Designing a minibinder for an Asp23/Gls24 family protein

How can a small protein satisfy the backbone hydrogen bonds of an exposed strand while also covering nonpolar side chains scattered among polar and charged ones? That is the problem posed by this site on an Asp23/Gls24 family envelope stress response protein from Bacillota. All structures and binding effects described here are computed; none is measured.

Target sequence: MAHNEYYTFDQGTVNGKILMNIQVFDEITKKTVSEMKNVSLDTSKGIQIPGTKAVVSCSIKDNEVYVCIHVRLKYGVNVSKMTREIQEKIATSIKQMTGVLVKHVDIEVDNIDF

Starting binder, 91 residues: NNNPILEIIIGLKFNKNGDLIPKAIPYNKDGKPIPWSSPEVKEFARQMYEAGKKTDGKATKFMIYVLRDALASGEATEEEFEELLKIVLGQ

Computed backbone of the complex, before any changes:
């Protein structure tokens, strides 16, 4: 039962499939950003956990993984340079942990932290 | 193949320390979770052994990592792990 929520590993001659839940890509992305300086995932207020939802949105189309995240950047960073660094670290982390090559990482900067 | 006998879904869970660890759960053709001891899982393991012979051991190694994830997350028992390991190694 492969759908947009799973990445499929090609097994060739086996009558069965091994699938990776899209949540795996979501959580690797969150962890990667959490380890970086001068950037954070955009959480509302920071004091209300239940009303804050993860702003990582991974999707799968034609068995290719797409990542979209919403971030806050620290005041003074070079936005273009920081954005490229975030894209590279996410793609690299996913490849290292799962062997899957991400098709695209889209970074949306929603806010600046002064 | 449009109607596989089995789908193994790799996901994540949090352990008691708050760390993310992998888990693996087999599902039958009706989309229902089944035990790692099920006949469908044993047949899949046997086919992964055969695929391993054709892929210089790669399919076998991949299946072993999946089984280790299932054991570590508690989804498979030690007995289930040991039995499937024998099958995937052609023993």
């Amino acid at each position: 039962m492969a759908h947009n929520e799973y990445y499929t590993f090609d097994q060739g001659t086996v009558n069965g499939k091994i699938l990776m839940n899209i949540q795996v890509f979501d959580e690797i992305t969150k962890k990667t950003v959490s380890e970086m300086k001068n950037v954070s995932l955009d959480t509302s207020k920071g004091i209300q956990i239940p009303g804050t939802k993860a702003v990582v949105s991974c999707s799968i189309k034609d068995n290719e993984v797409y990542v979209c995240i919403h971030v806050r950047l620290k005041y003074g960073v070079n936005v273009s340079k920081m954005t490229r660094e975030i894209q590279e670290k996410i793609a690299t982390s996913i490849k290292q942990m799962t062997g899957v090559l991400v098709k695209h990482v889209d970074i949306e900067v929603d806010n600046i932290d002064f | 193949n449009n109607n596989p006998i089995l789908e193994i879904i790799i996901g994540l869970k949090f352990n008691k320390n708050g760390d993310l660890i992998p888990k693996a759960i087999p599902y039958n053709k009706d989309g229902k979770p089944i035990p790692w001891s099920s006949p469908e899982v044993k047949e899949f393991a046997r086919q992964m052994y055969e695929a391993g012979k054709k892929t210089d051991g790669k399919a076998t190694k991949f299946m072993i990592y999946v089984l280790r994830d299932a054991l570590a997350s508690g989804e498979a028992t030690e007995e289930e792990f040991e039995e499937l390991l024998k099958i995937v190694l052609g023993q």

The binder's first strand pairs with the target strand at K17, L19 and N21. Its helices face target F9, V14 and I18, and its second strand reaches E27 on a target helix. Each candidate carries substitutions in the binder and is compared with the baseline, the best design so far.

1. Could you tell me whether F44→I with F62→H improves predicted affinity? Prediction: No, affinity drops, and the starting design remains the baseline. The two phenylalanines, on the binder's first and second helices, both rest against target I18. I44 keeps target V14 but loses G16 and I18, while H62 keeps only target F9. Thinner nonpolar cover over I18 may be the cost, even though binder M48 now reaches it. Neither substitution can be blamed alone.

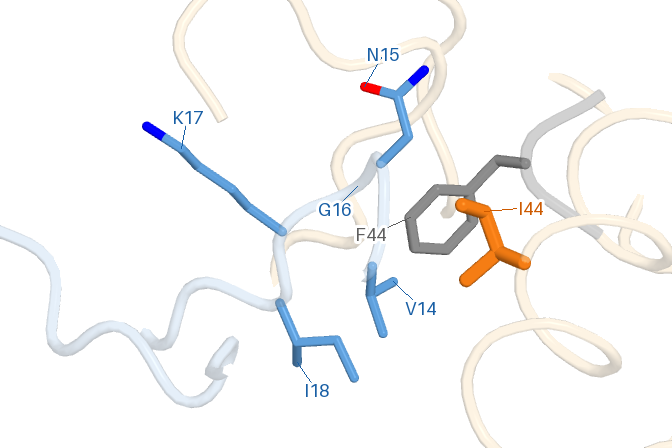
F44→I beside target V14 through I18, with the old side chain gray, the new one orange and target residues blue. Only one of the repeated predictions is pictured each time, with dashes for its possible hydrogen bonds; the discussion ignores those that don't recur across predictions.

2. Does F62→L reduce the binder's predicted affinity? Prediction: No, affinity seems to increase, and this candidate becomes the baseline. Leucine touches target F9 and I18, just as phenylalanine does. The contacts do not explain the gain, though a smaller, more flexible nonpolar side chain may fit more comfortably.

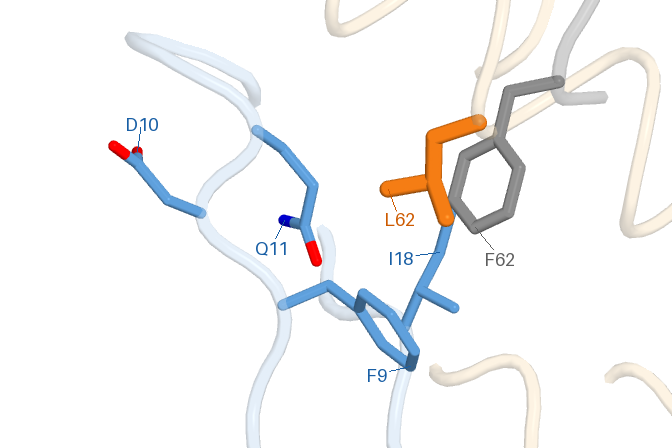
F62→L with target F9, D10, Q11 and I18.

3. Does the candidate with L20→D and Q47→G retain less modelled affinity than the baseline? Prediction: Yes, it retains less. On the second strand, aspartate puts a negative charge beside target E27, where leucine had packed. On the first helix, glycine gives up glutamine's hydrogen bond to the target N15 backbone and most of its contact with V14. Charge repulsion, lost contact or both could be responsible.

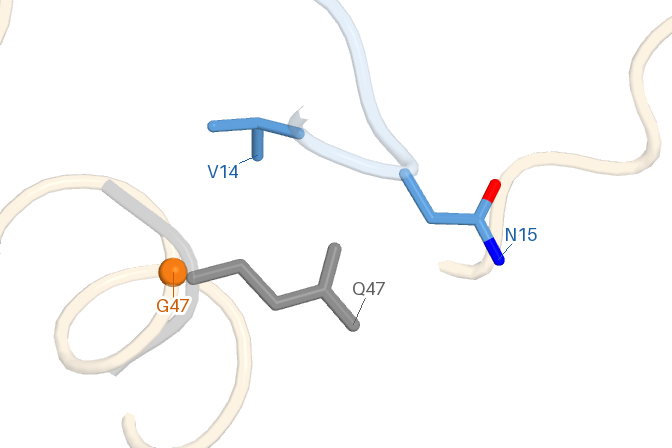
Q47→G near target V14 and N15.

4. Which label fits N1→T: beneficial, detrimental or neutral? Prediction: Neutral, so the baseline stands. The binder's first residue only grazes target N15, and threonine makes no lasting contact, so there appears to be little to lose.

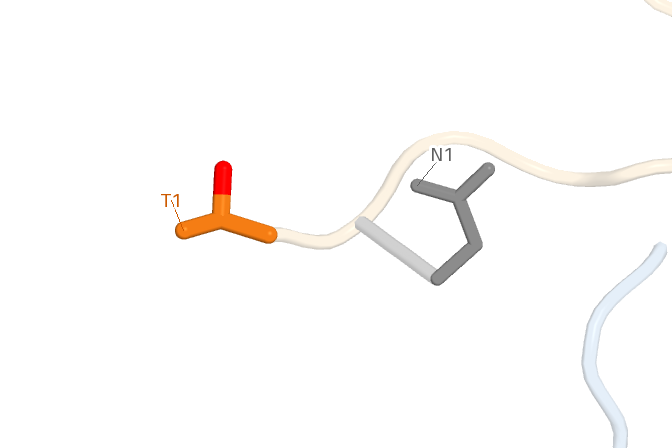
N1→T, with the old binder laid onto the new pose and no target residue near enough to draw.

5. Is G11→V better, worse or the same as the baseline? Prediction: Worse. Glycine in the first strand lightly brushes target N21 and V24. Valine settles against N21, and binder E7 and L20 gain contacts with target L19 and K31, respectively, but binder I10 loses target I18. The added bulk may shift the paired strand unfavorably.

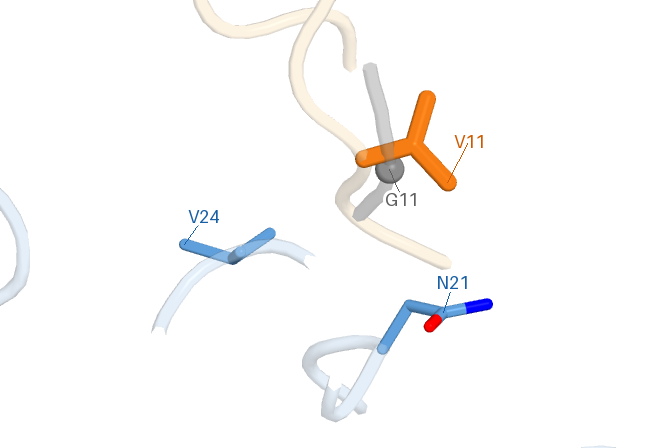
G11→V beside target N21 and V24.

6. Is L62→Y an upgrade over the baseline? Prediction: No, it's a downgrade. Tyrosine keeps target F9 but loses I18, while binder E7 picks up target L19. A large ring with a polar tip probably suits this nonpolar spot less well than leucine.

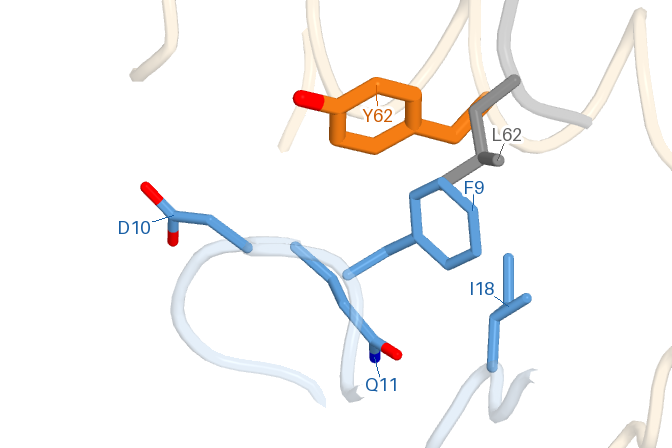
L62→Y with target F9, D10, Q11 and I18.

7. Would you tell me whether L6→E with I8→M improves predicted affinity? Prediction: No, affinity drops sharply. Both first-strand positions keep their backbone hydrogen bonds, to target K17 from position 6 and to K17 and L19 from position 8. However, methionine lacks isoleucine's contact with target I18, and binder I5 no longer leans on target N15. Isoleucine's branched shape favors strands and may matter here, but this pair does not separate the two effects.

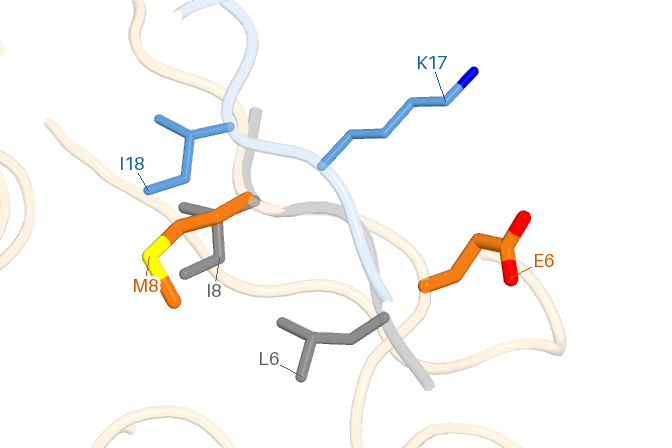
I8→M and L6→E near target K17 and I18.

8. Does N3→Y reduce predicted affinity? Prediction: Yes, affinity seems to decrease. Asparagine in the binder's opening loop hardly reaches target N15, whereas tyrosine makes a backbone hydrogen bond to it. That apparent gain leaves the decline unexplained.

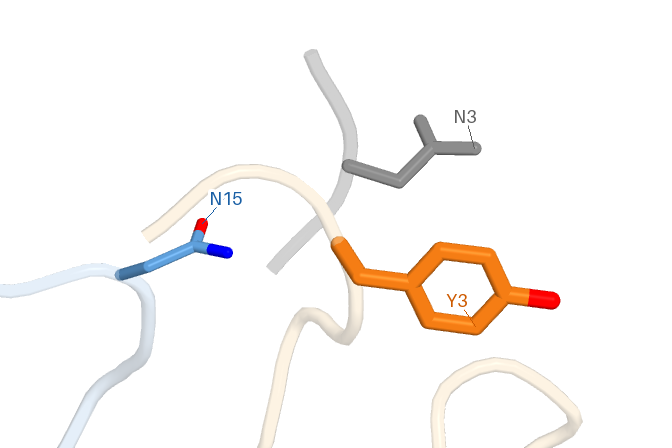
N3→Y near target N15, with the old binder laid onto the new pose.

9. Does the L12→P candidate retain less modelled affinity than the baseline? Prediction: No, it holds more and becomes the baseline. Leucine in the first strand touches Q23, V24 and E27 on the target helix, and proline keeps the first two. Binder F14 now meets E27 and binder L20 reaches target I28 and M97, although binder I10 loses target I18. Proline's compact, rigid ring may help its neighbors settle against the target's helices.

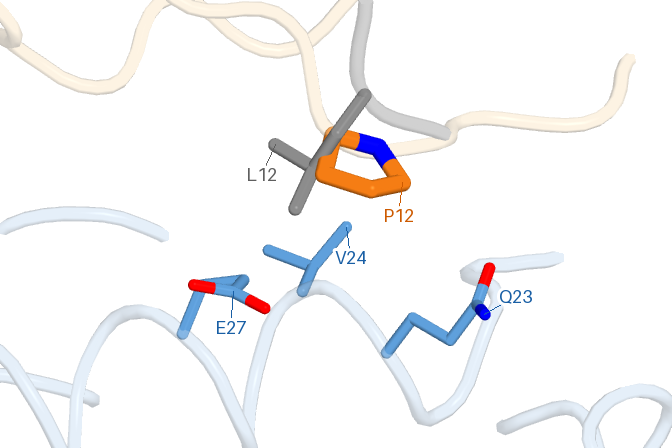
L12→P against target Q23, V24 and E27.

10. Is P12→T with L62→W beneficial, detrimental or neutral? Prediction: Strongly detrimental. Threonine keeps target V24 but loses Q23, and binder F14 leaves target E27. Tryptophan holds only target F9, where leucine in this baseline also touches Q11 and I18. Two separate patches lose contacts, and either could drive the decline.

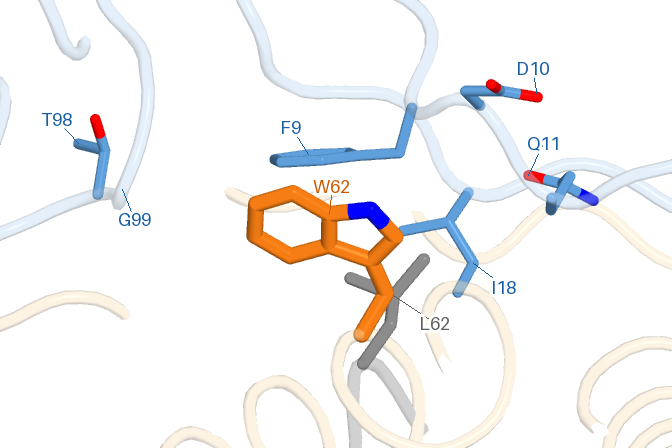
L62→W among target F9, D10, Q11, I18, T98 and G99.

11. Is I5→E better, worse or the same as the baseline? Prediction: The same, and I5 stays. This loop isoleucine lies against target N15 and shares a backbone hydrogen bond with it, while glutamate makes no stable contact. Those interactions therefore seem dispensable.

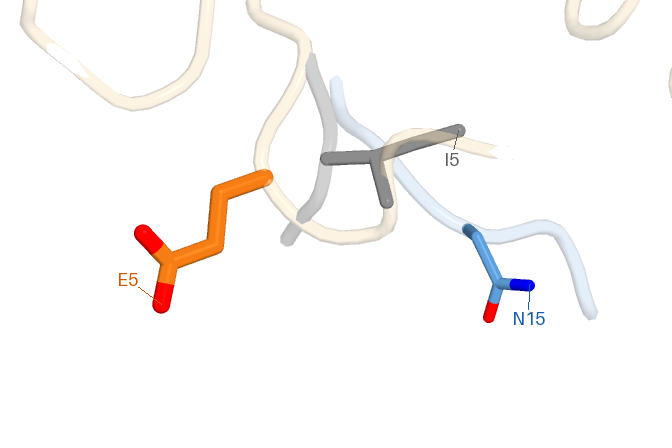
I5→E near target N15.

12. Is Q47→M an upgrade over the baseline? Prediction: No, it's a sideways move and is not carried forward. Methionine keeps target V14 and trades the hydrogen bond to the N15 backbone for packing against that residue. One kind of contact may compensate for the other.

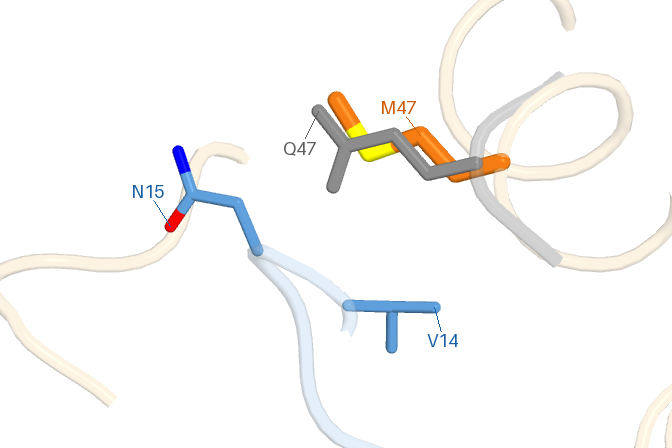
Q47→M beside target V14 and N15.

13. Could you tell me whether K29→S with A59→D improves predicted affinity? Prediction: No, affinity is steady, and neither is kept. Loop position 29 has no persistent target contact either way. On the second helix, alanine only skims target Q11, whereas aspartate presses against it and hydrogen-bonds to the G12 backbone. Binder K58 also bonds to the target D10 backbone, but binder M48 loses Q11. The new polar bonds may merely repay the cost of displacing water.

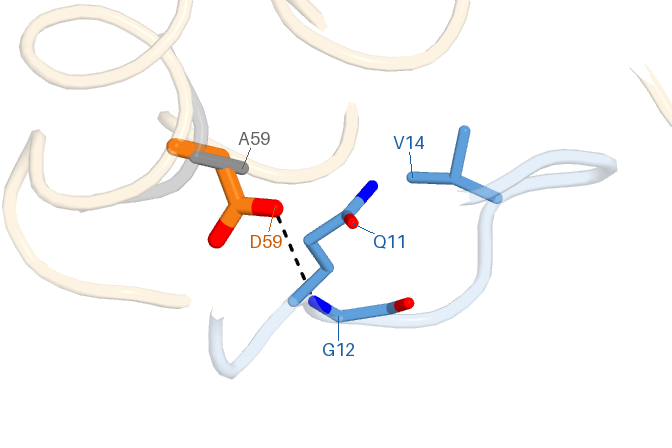
A59→D with target Q11, G12 and V14.

14. Does I9→W with I10→F reduce predicted affinity? Prediction: Yes, affinity seems to decrease greatly. These first-strand positions keep their contacts with target Y6 and M20, and the backbone bonds to L19 and N21 persist. Tryptophan even adds packing with target L19, and phenylalanine with I18. The contacts do not account for the loss, though the bulky rings may strain the strand or the binder's fold.

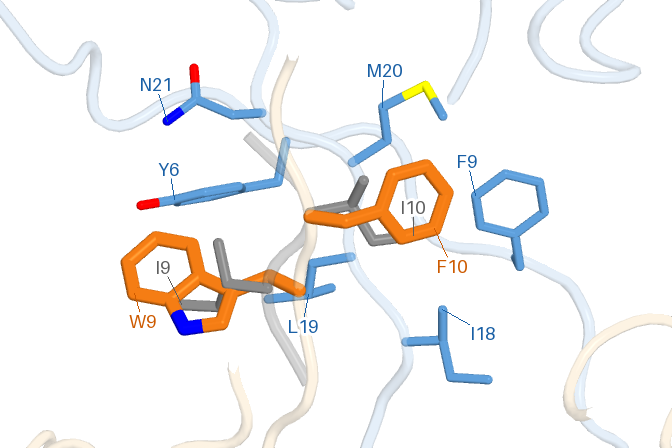
I10→F and I9→W with target Y6, F9 and I18 through N21.

15. Does the candidate with I10→L and F14→K retain less modelled affinity than the baseline? Prediction: Yes, far less. Leucine preserves the strand pairing and the contact with target M20, and adds I18. Farther along the strand, lysine loses phenylalanine's contact with target E27 despite its complementary charge. Binder L20 also loses target I28 and M97, while binder I5 and Y65 gain contacts with target N15 and M20, respectively. A looser fit against the target's helices is a plausible cause, but neither substitution is isolated.

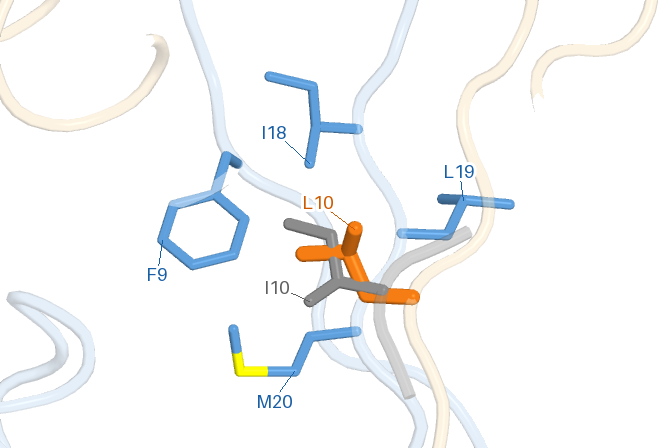
I10→L with target F9, I18, L19 and M20.

16. Which label fits L6→E alone: beneficial, detrimental or neutral? Prediction: Neutral, and L6 stays. The backbone bond to target K17 survives. Binder D19 gains a salt bridge with target K31, while binder I5, P12 and L20 lose packing with target N15, V24 and M97, respectively. This points to I8→M as the main liability in candidate 7, although that candidate lacks P12 and its two substitutions could interact.

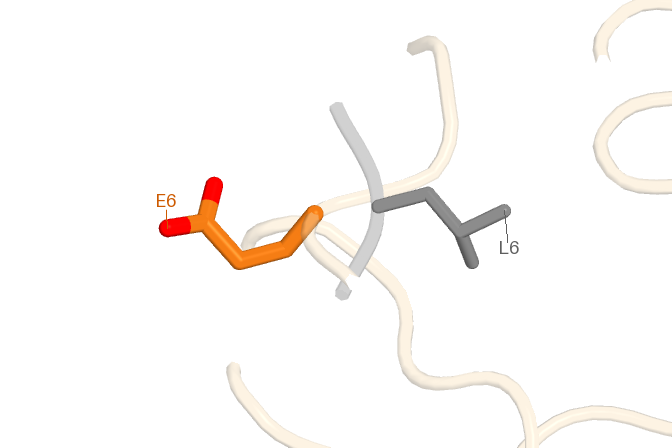
L6→E, with no target residue close enough to draw.

17. Is P22→L with Y65→R better, worse or the same as the baseline? Prediction: Better, and both are kept. Neither original residue touches the target consistently. Leucine on the second strand now meets target V24 and M97, while arginine on the second helix hydrogen-bonds to the M97 backbone and lies against T98. Binder P12 and L20 gain target E27 and K31, respectively, and binder I5 loses its packing with target N15. The wider footprint probably helps, with the credit belonging to the pair.

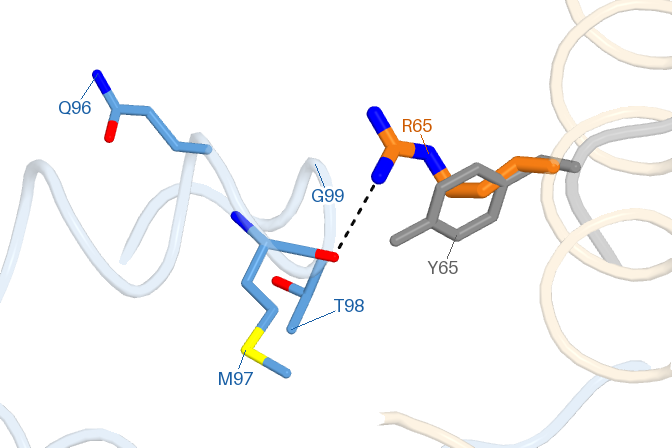
Y65→R beside target Q96, M97, T98 and G99.

The best design overall is candidate 17, which combines F62→L, L12→P, P22→L and Y65→R. It is predicted to bind far better than the start, and its interface is modelled with confidence.

Final sequence: NNNPILEIIIGPKFNKNGDLILKAIPYNKDGKPIPWSSPEVKEFARQMYEAGKKTDGKATKLMIRVLRDALASGEATEEEFEELLKIVLGQ

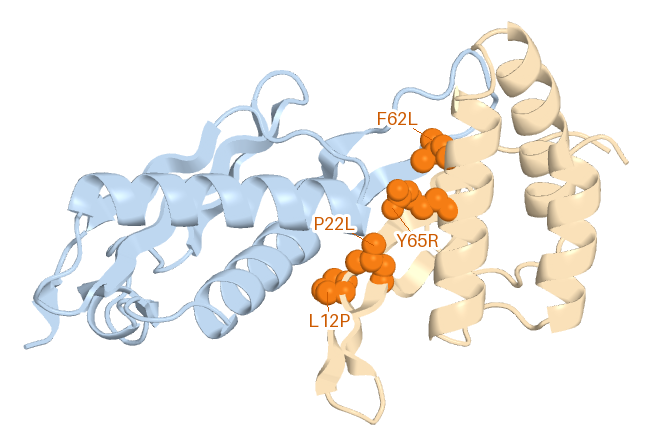
The whole final complex, with the target pale blue, the binder pale orange and side chains that differ from the start shown as orange spheres.

What does this target want from a binder? The predictions favor a strand that pairs with target K17, L19 and N21 through binder positions 6, 8 and 10, with isoleucines at 8 through 10 followed by glycine and proline. Around target I18 they favor nonpolar cover from binder I8, F44, L62 and V66, with leucine preferred to an aromatic ring at 62. Glutamine or methionine at 47 serves against target V14. Along the target's helices, the favored design places nonpolar F14, L20 and L22, with R65 reaching the target M97 backbone.

The predictions disfavor valine at 11 and tyrosine at 3 or 62. On the less direct evidence of paired substitutions, they also discourage replacing the strand isoleucines at 8 through 10, shrinking 44 or 47, and putting lysine at 14 or aspartate at 20 near target E27.